Biochemist: A phenylalanine on a helix stands out at this site on the polymerase beta nucleotidyltransferase domain-containing protein from Bacteroidota. Here are the sequences.

Target: MQNEINNKIIDYLIQYNPTRIGLFGSYARNEDKPGSDIDILVDFSDKITLFDLGGIKYDLSEILKRPVDIVSERGLNTRLRDSILKDLKVIF

Starting minibinder: NEEEELSFNFNIEKYKNEDEFVKEFIRIARKRLEKGDGLSREEIVKRIYFTISLFSKRIRRKLIREFEKLLQ

Structure prediction before any mutation:
Amino acid sequence: MQNEINNKIIDYLIQYNPTRIGLFGSYARNEDKPGSDIDILVDFSDKITLFDLGGIKYDLSEILKRPVDIVSERGLNTRLRDSILKDLKVIF
Amino acid sequence: NEEEELSFNFNIEKYKNEDEFVKEFIRIARKRLEKGDGLSREEIVKRIYFTISLFSKRIRRKLIREFEKLLQ
């Protein structure tokens, strides 16, 4: 189940040339409840706009049939980035 | 255009205040609605709401308010 979801995330995001994809939050810890958000951190190698990120959030939510929170690694302030990276489950 | 959106992207601190940021967001959102790019109006609107959902509660509230005025 989780491997299938992870593969769908990777297969979709590949088109944006990511250098890292990771999971964090309750889903990454196997503590999520049905319908809870899947929290995804991505480091994009190519230029990506805020409107692209919104579209990615939309598309992944439709593909996974669950809410998705997506975060660009390069868009985070230093303190938040360090917190997320500490618990990150890297899948790509 | 994409270059214009890239200069806007993740640069909220570069704006004089939140209202100037919101104004520019709405200007770009309007251009996306006018352009279409093969998507229906409803699909573009949904994608813009998902973009708005990336922001903090306070900014998001301002963006929703102004975006809904645009949709009228």

How does the binder meet it?

Structural biologist: Two binder helices gather around that residue, target Phe51, while a loop reaches target Ile48, Leu50 and Leu53. Every structure and outcome here is computed, with nothing measured at the bench.

Biochemist: The first round changes Phe25 to Val and Leu54 to Lys. What do they touch?

Structural biologist: Target Phe51 and Leu53, respectively. Predicted binding is far weaker, with no reliable pose. Shrinking one greasy contact or charging the other could be responsible.

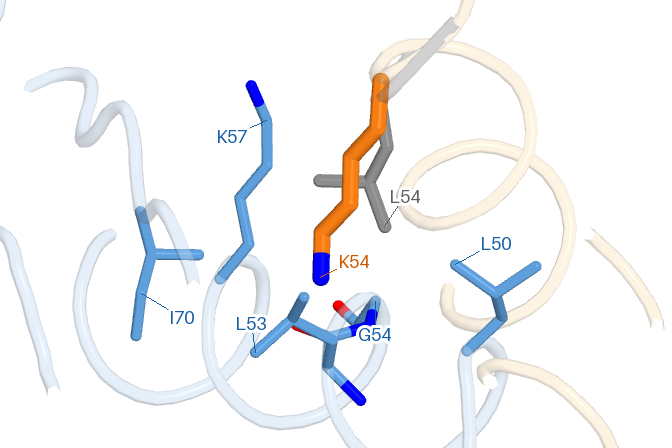
Leu54 to Lys overlaid on the parent's pose near target Leu53 and Lys57, with old side chains gray, new ones orange and target residues blue. Throughout, dashed lines are the polar contacts of just the one model drawn; the text counts only contacts that most of the models share.

Biochemist: What about Phe10 to Tyr, Lys31 to Arg and Lys57 to Pro?

Structural biologist: Only Phe10 makes steady contact, with target Leu50 and Leu53. The trio is predicted to bind much more weakly, and its placement is uncertain. The hydroxyl may suit those leucines poorly, or proline may disturb the binder's third helix.

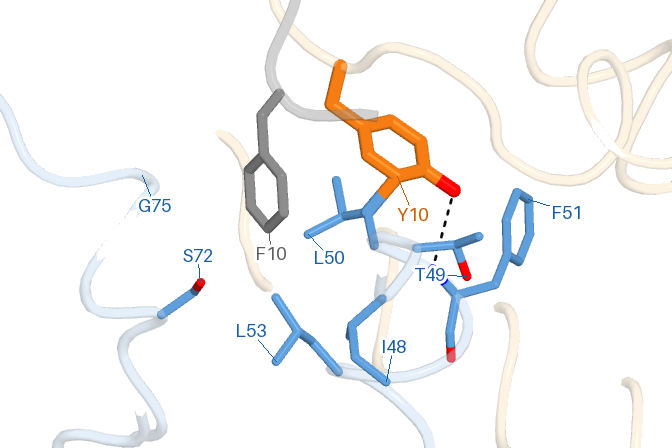
Phe10 to Tyr near target Leu50 and Leu53.

Biochemist: Arg47 to Trp, Phe50 to Glu and Thr51 to Leu?

Structural biologist: Arg47 rests on target Tyr58 and forms a salt bridge with target Asp59. Phe50 covers target Gly54, Lys57 and Tyr58, and Thr51 meets target Leu50 and Phe51. Predicted binding falls sharply, leaving no trustworthy pose. Losing the salt bridge is one possible cause among several.

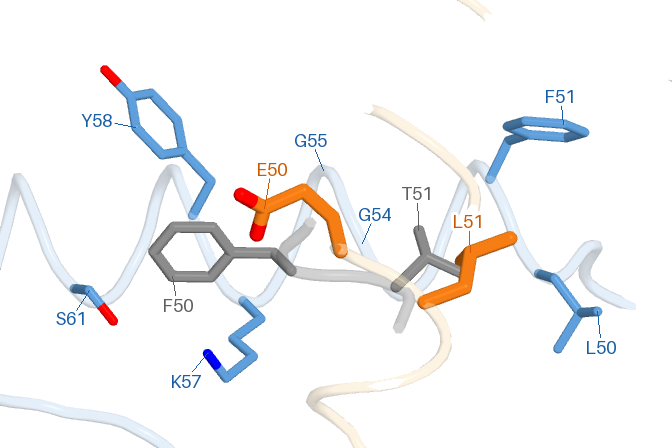
Phe50 to Glu and Thr51 to Leu near target Leu50, Phe51 and Tyr58.

Biochemist: And Leu54 to Val alone?

Structural biologist: Giving up the leucine that meets target Leu53 makes predicted binding far weaker, without a settled pose. Valine is shorter and branches beside the backbone, so it probably reaches less well and suits the helix less.

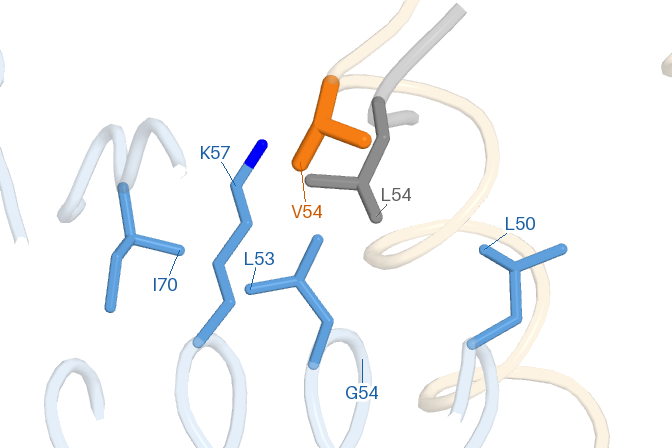
Leu54 to Val near target Leu53.

Biochemist: Leu6 to Phe, Asn9 to Phe and Lys31 to Arg?

Structural biologist: Leu6 lies against target Ile48, and the others have no stable partner. Predicted binding is much weaker, and the complex is ill defined. The added rings might crowd the loop.

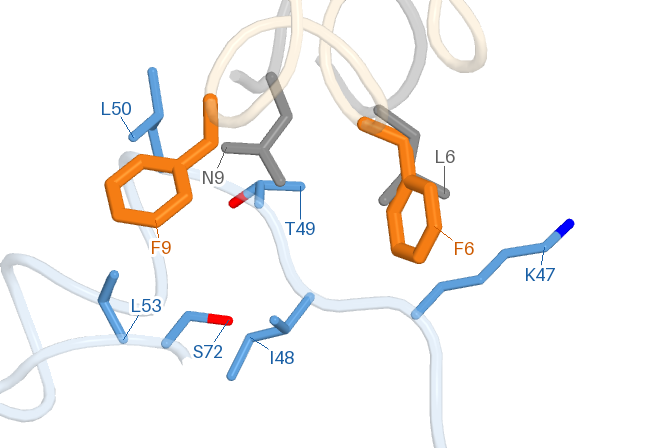
Leu6 to Phe and Asn9 to Phe overlaid on the parent's pose near target Ile48.

Biochemist: Phe10 to Lys by itself?

Structural biologist: That removes the ring from target Leu50 and Leu53. Predicted binding drops steeply, with no dependable pose. In this parent, the spot seems to prefer a nonpolar group.

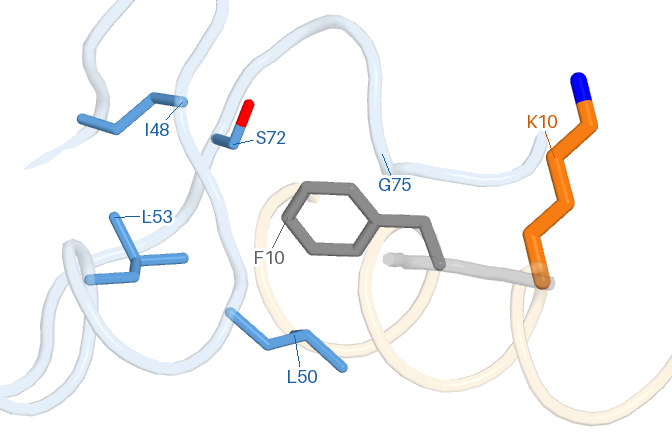
Phe10 to Lys overlaid on the parent's pose near target Leu50 and Leu53.

Biochemist: Leu54 to Thr?

Structural biologist: This replaces the contact with target Leu53. Far weaker binding is predicted, and no clear pose emerges. Threonine shares valine's shape and adds polarity, so leucine's nonpolar reach probably matters.

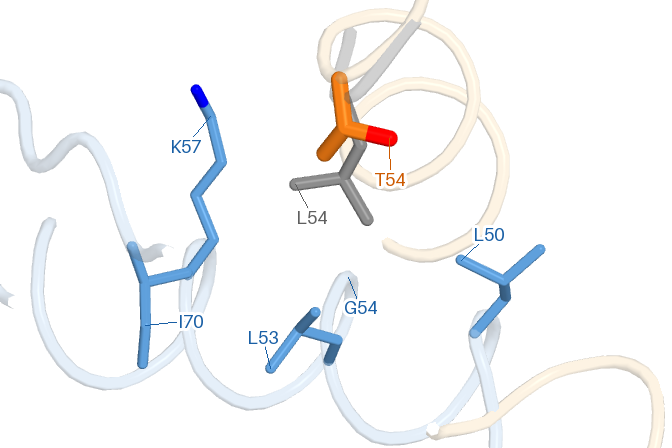
Leu54 to Thr overlaid on the parent's pose near target Leu53.

Biochemist: Glu5 to Ser with Arg47 to Phe?

Structural biologist: Glu5 has no regular partner, while Arg47 holds target Tyr58 and Asp59. Predicted binding is much weaker, with the pose unresolved. Both aromatic replacements for Arg47 give up the salt bridge, a plausible cost, though neither comes alone.

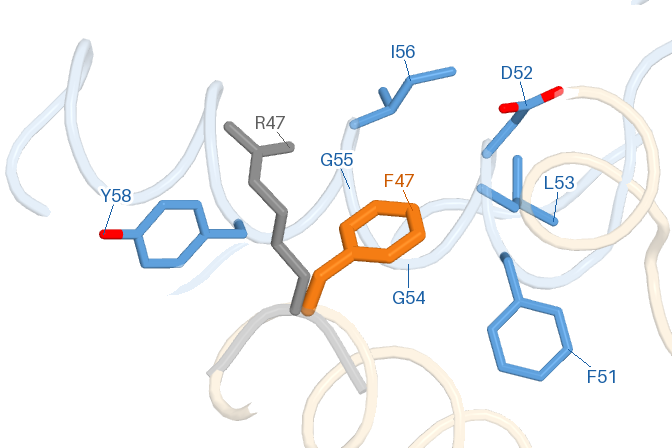
Arg47 to Phe overlaid on the parent's pose near target Gly55 and Tyr58.

Biochemist: Phe8 to Val and Glu24 to Val?

Structural biologist: Phe8 leans on target Leu50, and Glu24 makes no steady contact. Predicted binding is far stronger, so this becomes the parent. Val8 nestles among target Phe44, Ile48, Leu53 and Ser72. Backbone hydrogen bonds now join Val8 to target Ile48 and Leu6 to target Leu50, and Ser7 bonds to the target's Asp46 backbone. Valine favors extended backbones and may help the loop pair like a strand. Val24 stays off the target, but could contribute indirectly.

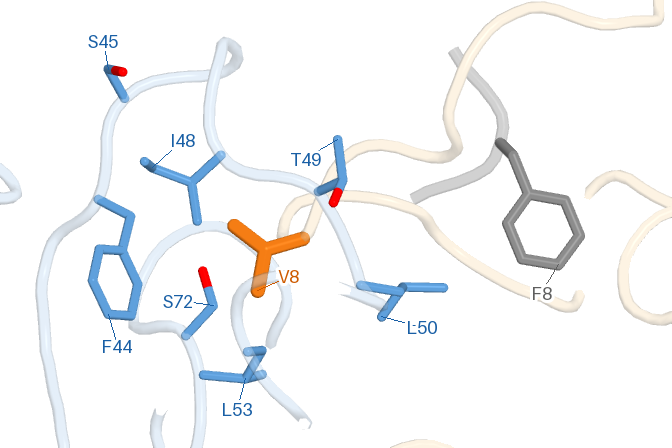
Phe8 to Val near target Phe44, Ile48 and Leu53, with the old binder overlaid on the new pose.

Biochemist: Leu6 to Lys, Asn9 to Ser and Thr51 to Tyr?

Structural biologist: Leu6 now touches and bonds to target Leu50. Asn9 hydrogen-bonds to the target's Asp46, Ser72 and Phe44 backbone, and touches its Arg74. Thr51 meets target Leu50 and Phe51. The variant's predicted binding is far weaker, with no credible pose. Charge at 6 or bulk at 51 could spoil the fit around target Leu50.

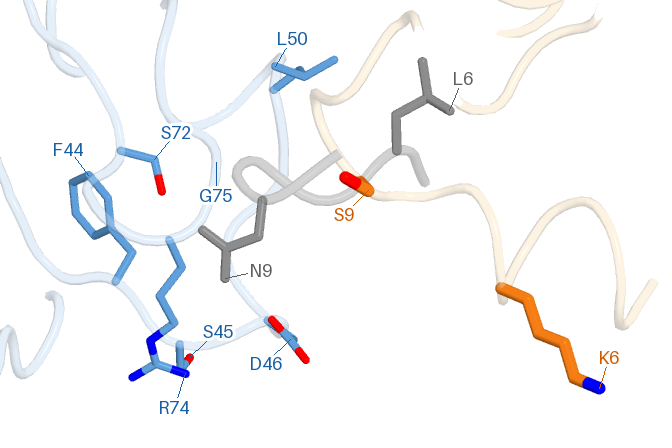
Asn9 to Ser and Leu6 to Lys overlaid on the parent's pose near target Asp46, Leu50 and Ser72.

Biochemist: Leu6 to Met, Asn9 to Asp and Phe50 to Ala?

Structural biologist: Leu6 and Asn9 have those same partners, and Phe50 spans target Gly54, Lys57 and Tyr58. Predicted binding strengthens, and all three carry forward. Met6 preserves leucine's contacts, Asp9 keeps only target Arg74, and Ala50 only target Tyr58. Ser7 loses its bond and Val8 leaves target Phe44, but binder Glu3 gains a hydrogen bond to target Thr49 and packs against it and target Phe51. That gain, or Asp9's negative charge near the arginine, may outweigh the losses, though no single substitution can be credited.

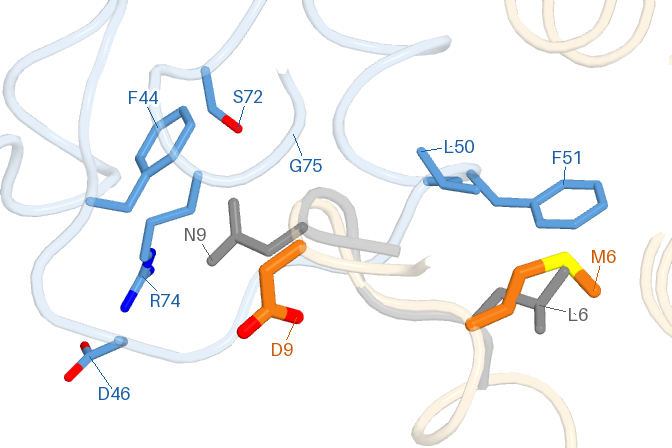
Asn9 to Asp and Leu6 to Met near target Leu50 and Arg74.

Biochemist: Phe55 to Met?

Structural biologist: Phe55 sits in a loop against target Leu50. Stronger binding is predicted, making this the parent. Met55 has the same partner, so the contacts don't explain the gain. Perhaps its flexible chain fits more closely.

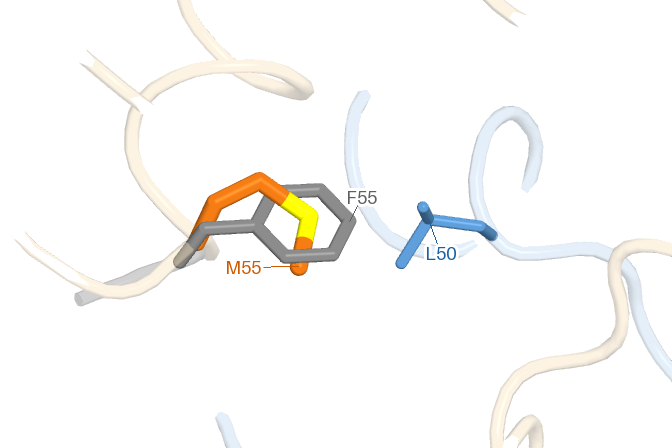
Phe55 to Met beside target Leu50.

Biochemist: Ile28 to Leu?

Structural biologist: Ile28 presses on target Phe51 from the first helix. Predicted binding weakens. Leu28 still reaches the ring, but binder Glu3 loses its bond to target Thr49 and its contact with target Phe51. The different branching may shift the packing there.

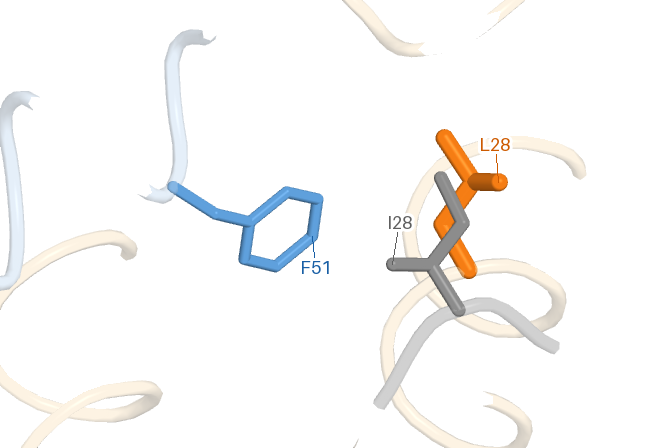
Ile28 to Leu beside target Phe51.

Biochemist: Lys23 to Glu?

Structural biologist: Lys23 has no lasting target contact. Predicted binding is about the same, so the parent stays. Glu23 has no partner either, which probably explains why reversing the charge matters little.

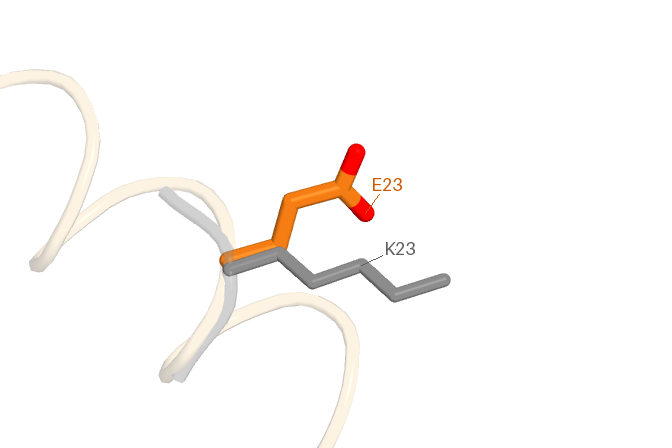
Lys23 to Glu, with no target residue close enough to draw.

Biochemist: Ile28 to Leu together with Arg60 to Gln?

Structural biologist: Ile28 touches target Phe51, and Arg60 is off the interface. The pair gives weaker predicted binding. Leu28 keeps its partner and Gln60 finds none, while Glu3 lets go of target Thr49 and Phe51. The leucine alone could account for this.

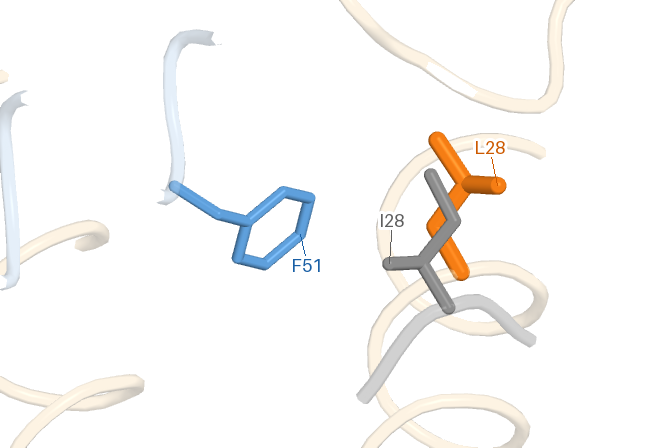
Ile28 to Leu next to target Phe51.

Biochemist: Thr51 to Met?

Structural biologist: Thr51 sits against target Leu50 and Phe51. Predicted binding becomes far weaker. Met51 keeps both partners, binder Ile48 gains target Phe51, and binder Ala50 gains target Gly54, but Glu3 loses its hold. A longer side chain probably rearranges a tight spot, consistent with the leucine and tyrosine variants.

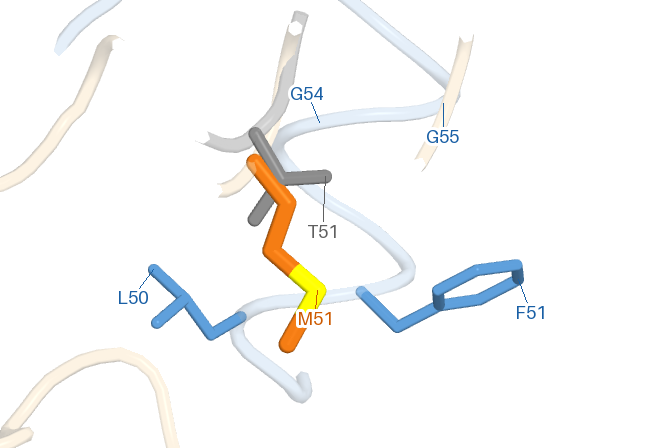
Thr51 to Met near target Leu50 and Phe51.

Biochemist: Glu18 to Asp?

Structural biologist: Glu18 has no steady target partner. Predicted binding is essentially unchanged, and the parent is kept. Asp18 retains the charge and likewise stays clear of the target.

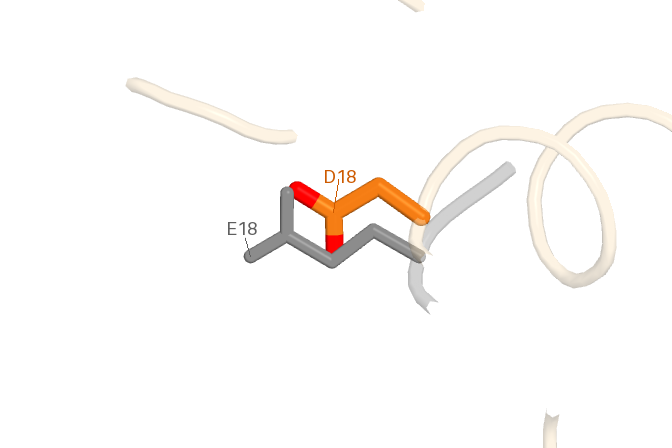
Glu18 to Asp, with no target residue near enough to show.

Biochemist: Phe10 to Gln, Ser56 to Pro and Ile59 to Val?

Structural biologist: None touches the target consistently in this parent, not even Phe10. Predicted binding is weaker. The replacements make no steady contacts either. Binder Val8 and Phe21 gain target Leu50, and Ala50 gains target Gly54, while Glu3 loses its Thr49 bond and Phe51 contact on the target. Altered packing within the binder may be responsible.

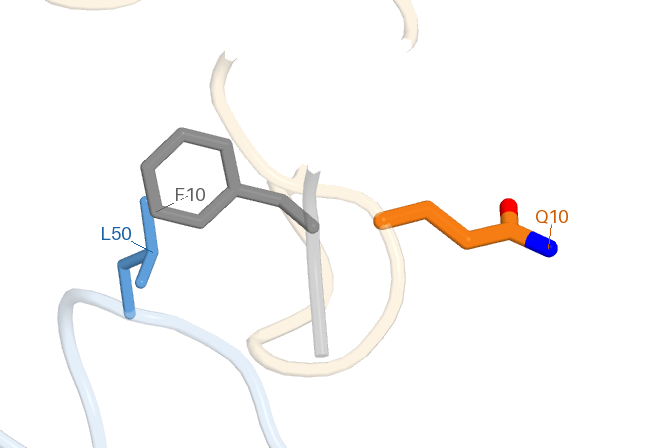
Phe10 to Gln near target Leu50.

Biochemist: Asn17 to Ser, Ile28 to Leu and Leu39 to Tyr?

Structural biologist: Of these, only Ile28 contacts the target, at Phe51. Weaker binding is predicted. Leu28 remains on the ring, Ser17 and Tyr39 find no partner, and binder Arg47 gains target Gly55. Glu3 detaches, as in the other Leu28 variants, suggesting a shared cause.

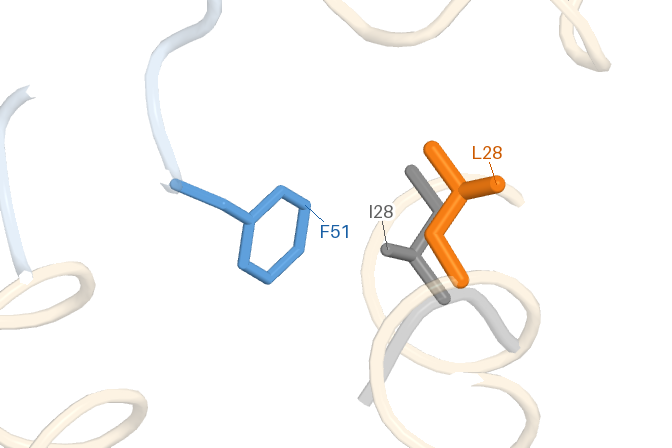
Ile28 to Leu against target Phe51.

Biochemist: Which design comes out best overall?

Structural biologist: The parent carrying Met6, Val8, Asp9, Val24, Ala50 and Met55. Its interface is confidently modelled, and its predicted binding is far stronger than the starting design's.

Final minibinder: NEEEEMSVDFNIEKYKNEDEFVKVFIRIARKRLEKGDGLSREEIVKRIYATISLMSKRIRRKLIREFEKLLQ

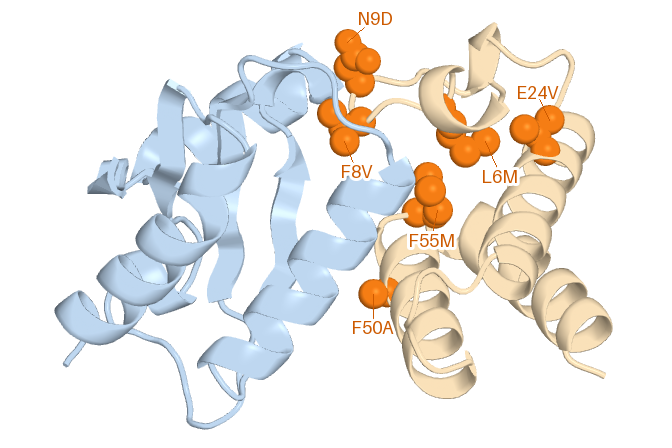
The whole final complex, with the target pale blue, the binder pale orange and side chains that differ from the start as orange spheres.

Biochemist: So what does this target want from a binder?

Structural biologist: The predictions favor a snug nonpolar cover for target Leu50, Phe51 and Leu53. On the binder, that means Phe25 and Ile28 at the ring, a compact threonine at 51, leucine at 54 and methionine at 55. They also favor a loop pairing backbone to backbone with target Ile48 and Leu50, through Val8 and a flexible nonpolar residue at 6.

Around the edge, the best design places Glu3 at target Thr49, Asp9 by target Arg74, and Arg47 at target Tyr58 and Asp59, with alanine sufficient at binder position 50. The predictions argue against valine or threonine at binder position 54, bulk at 51, leucine at 28 and, less certainly, aromatics at 47. Position 10 deserves caution even without direct contact, while 18 and 23 tolerate the substitutions tried.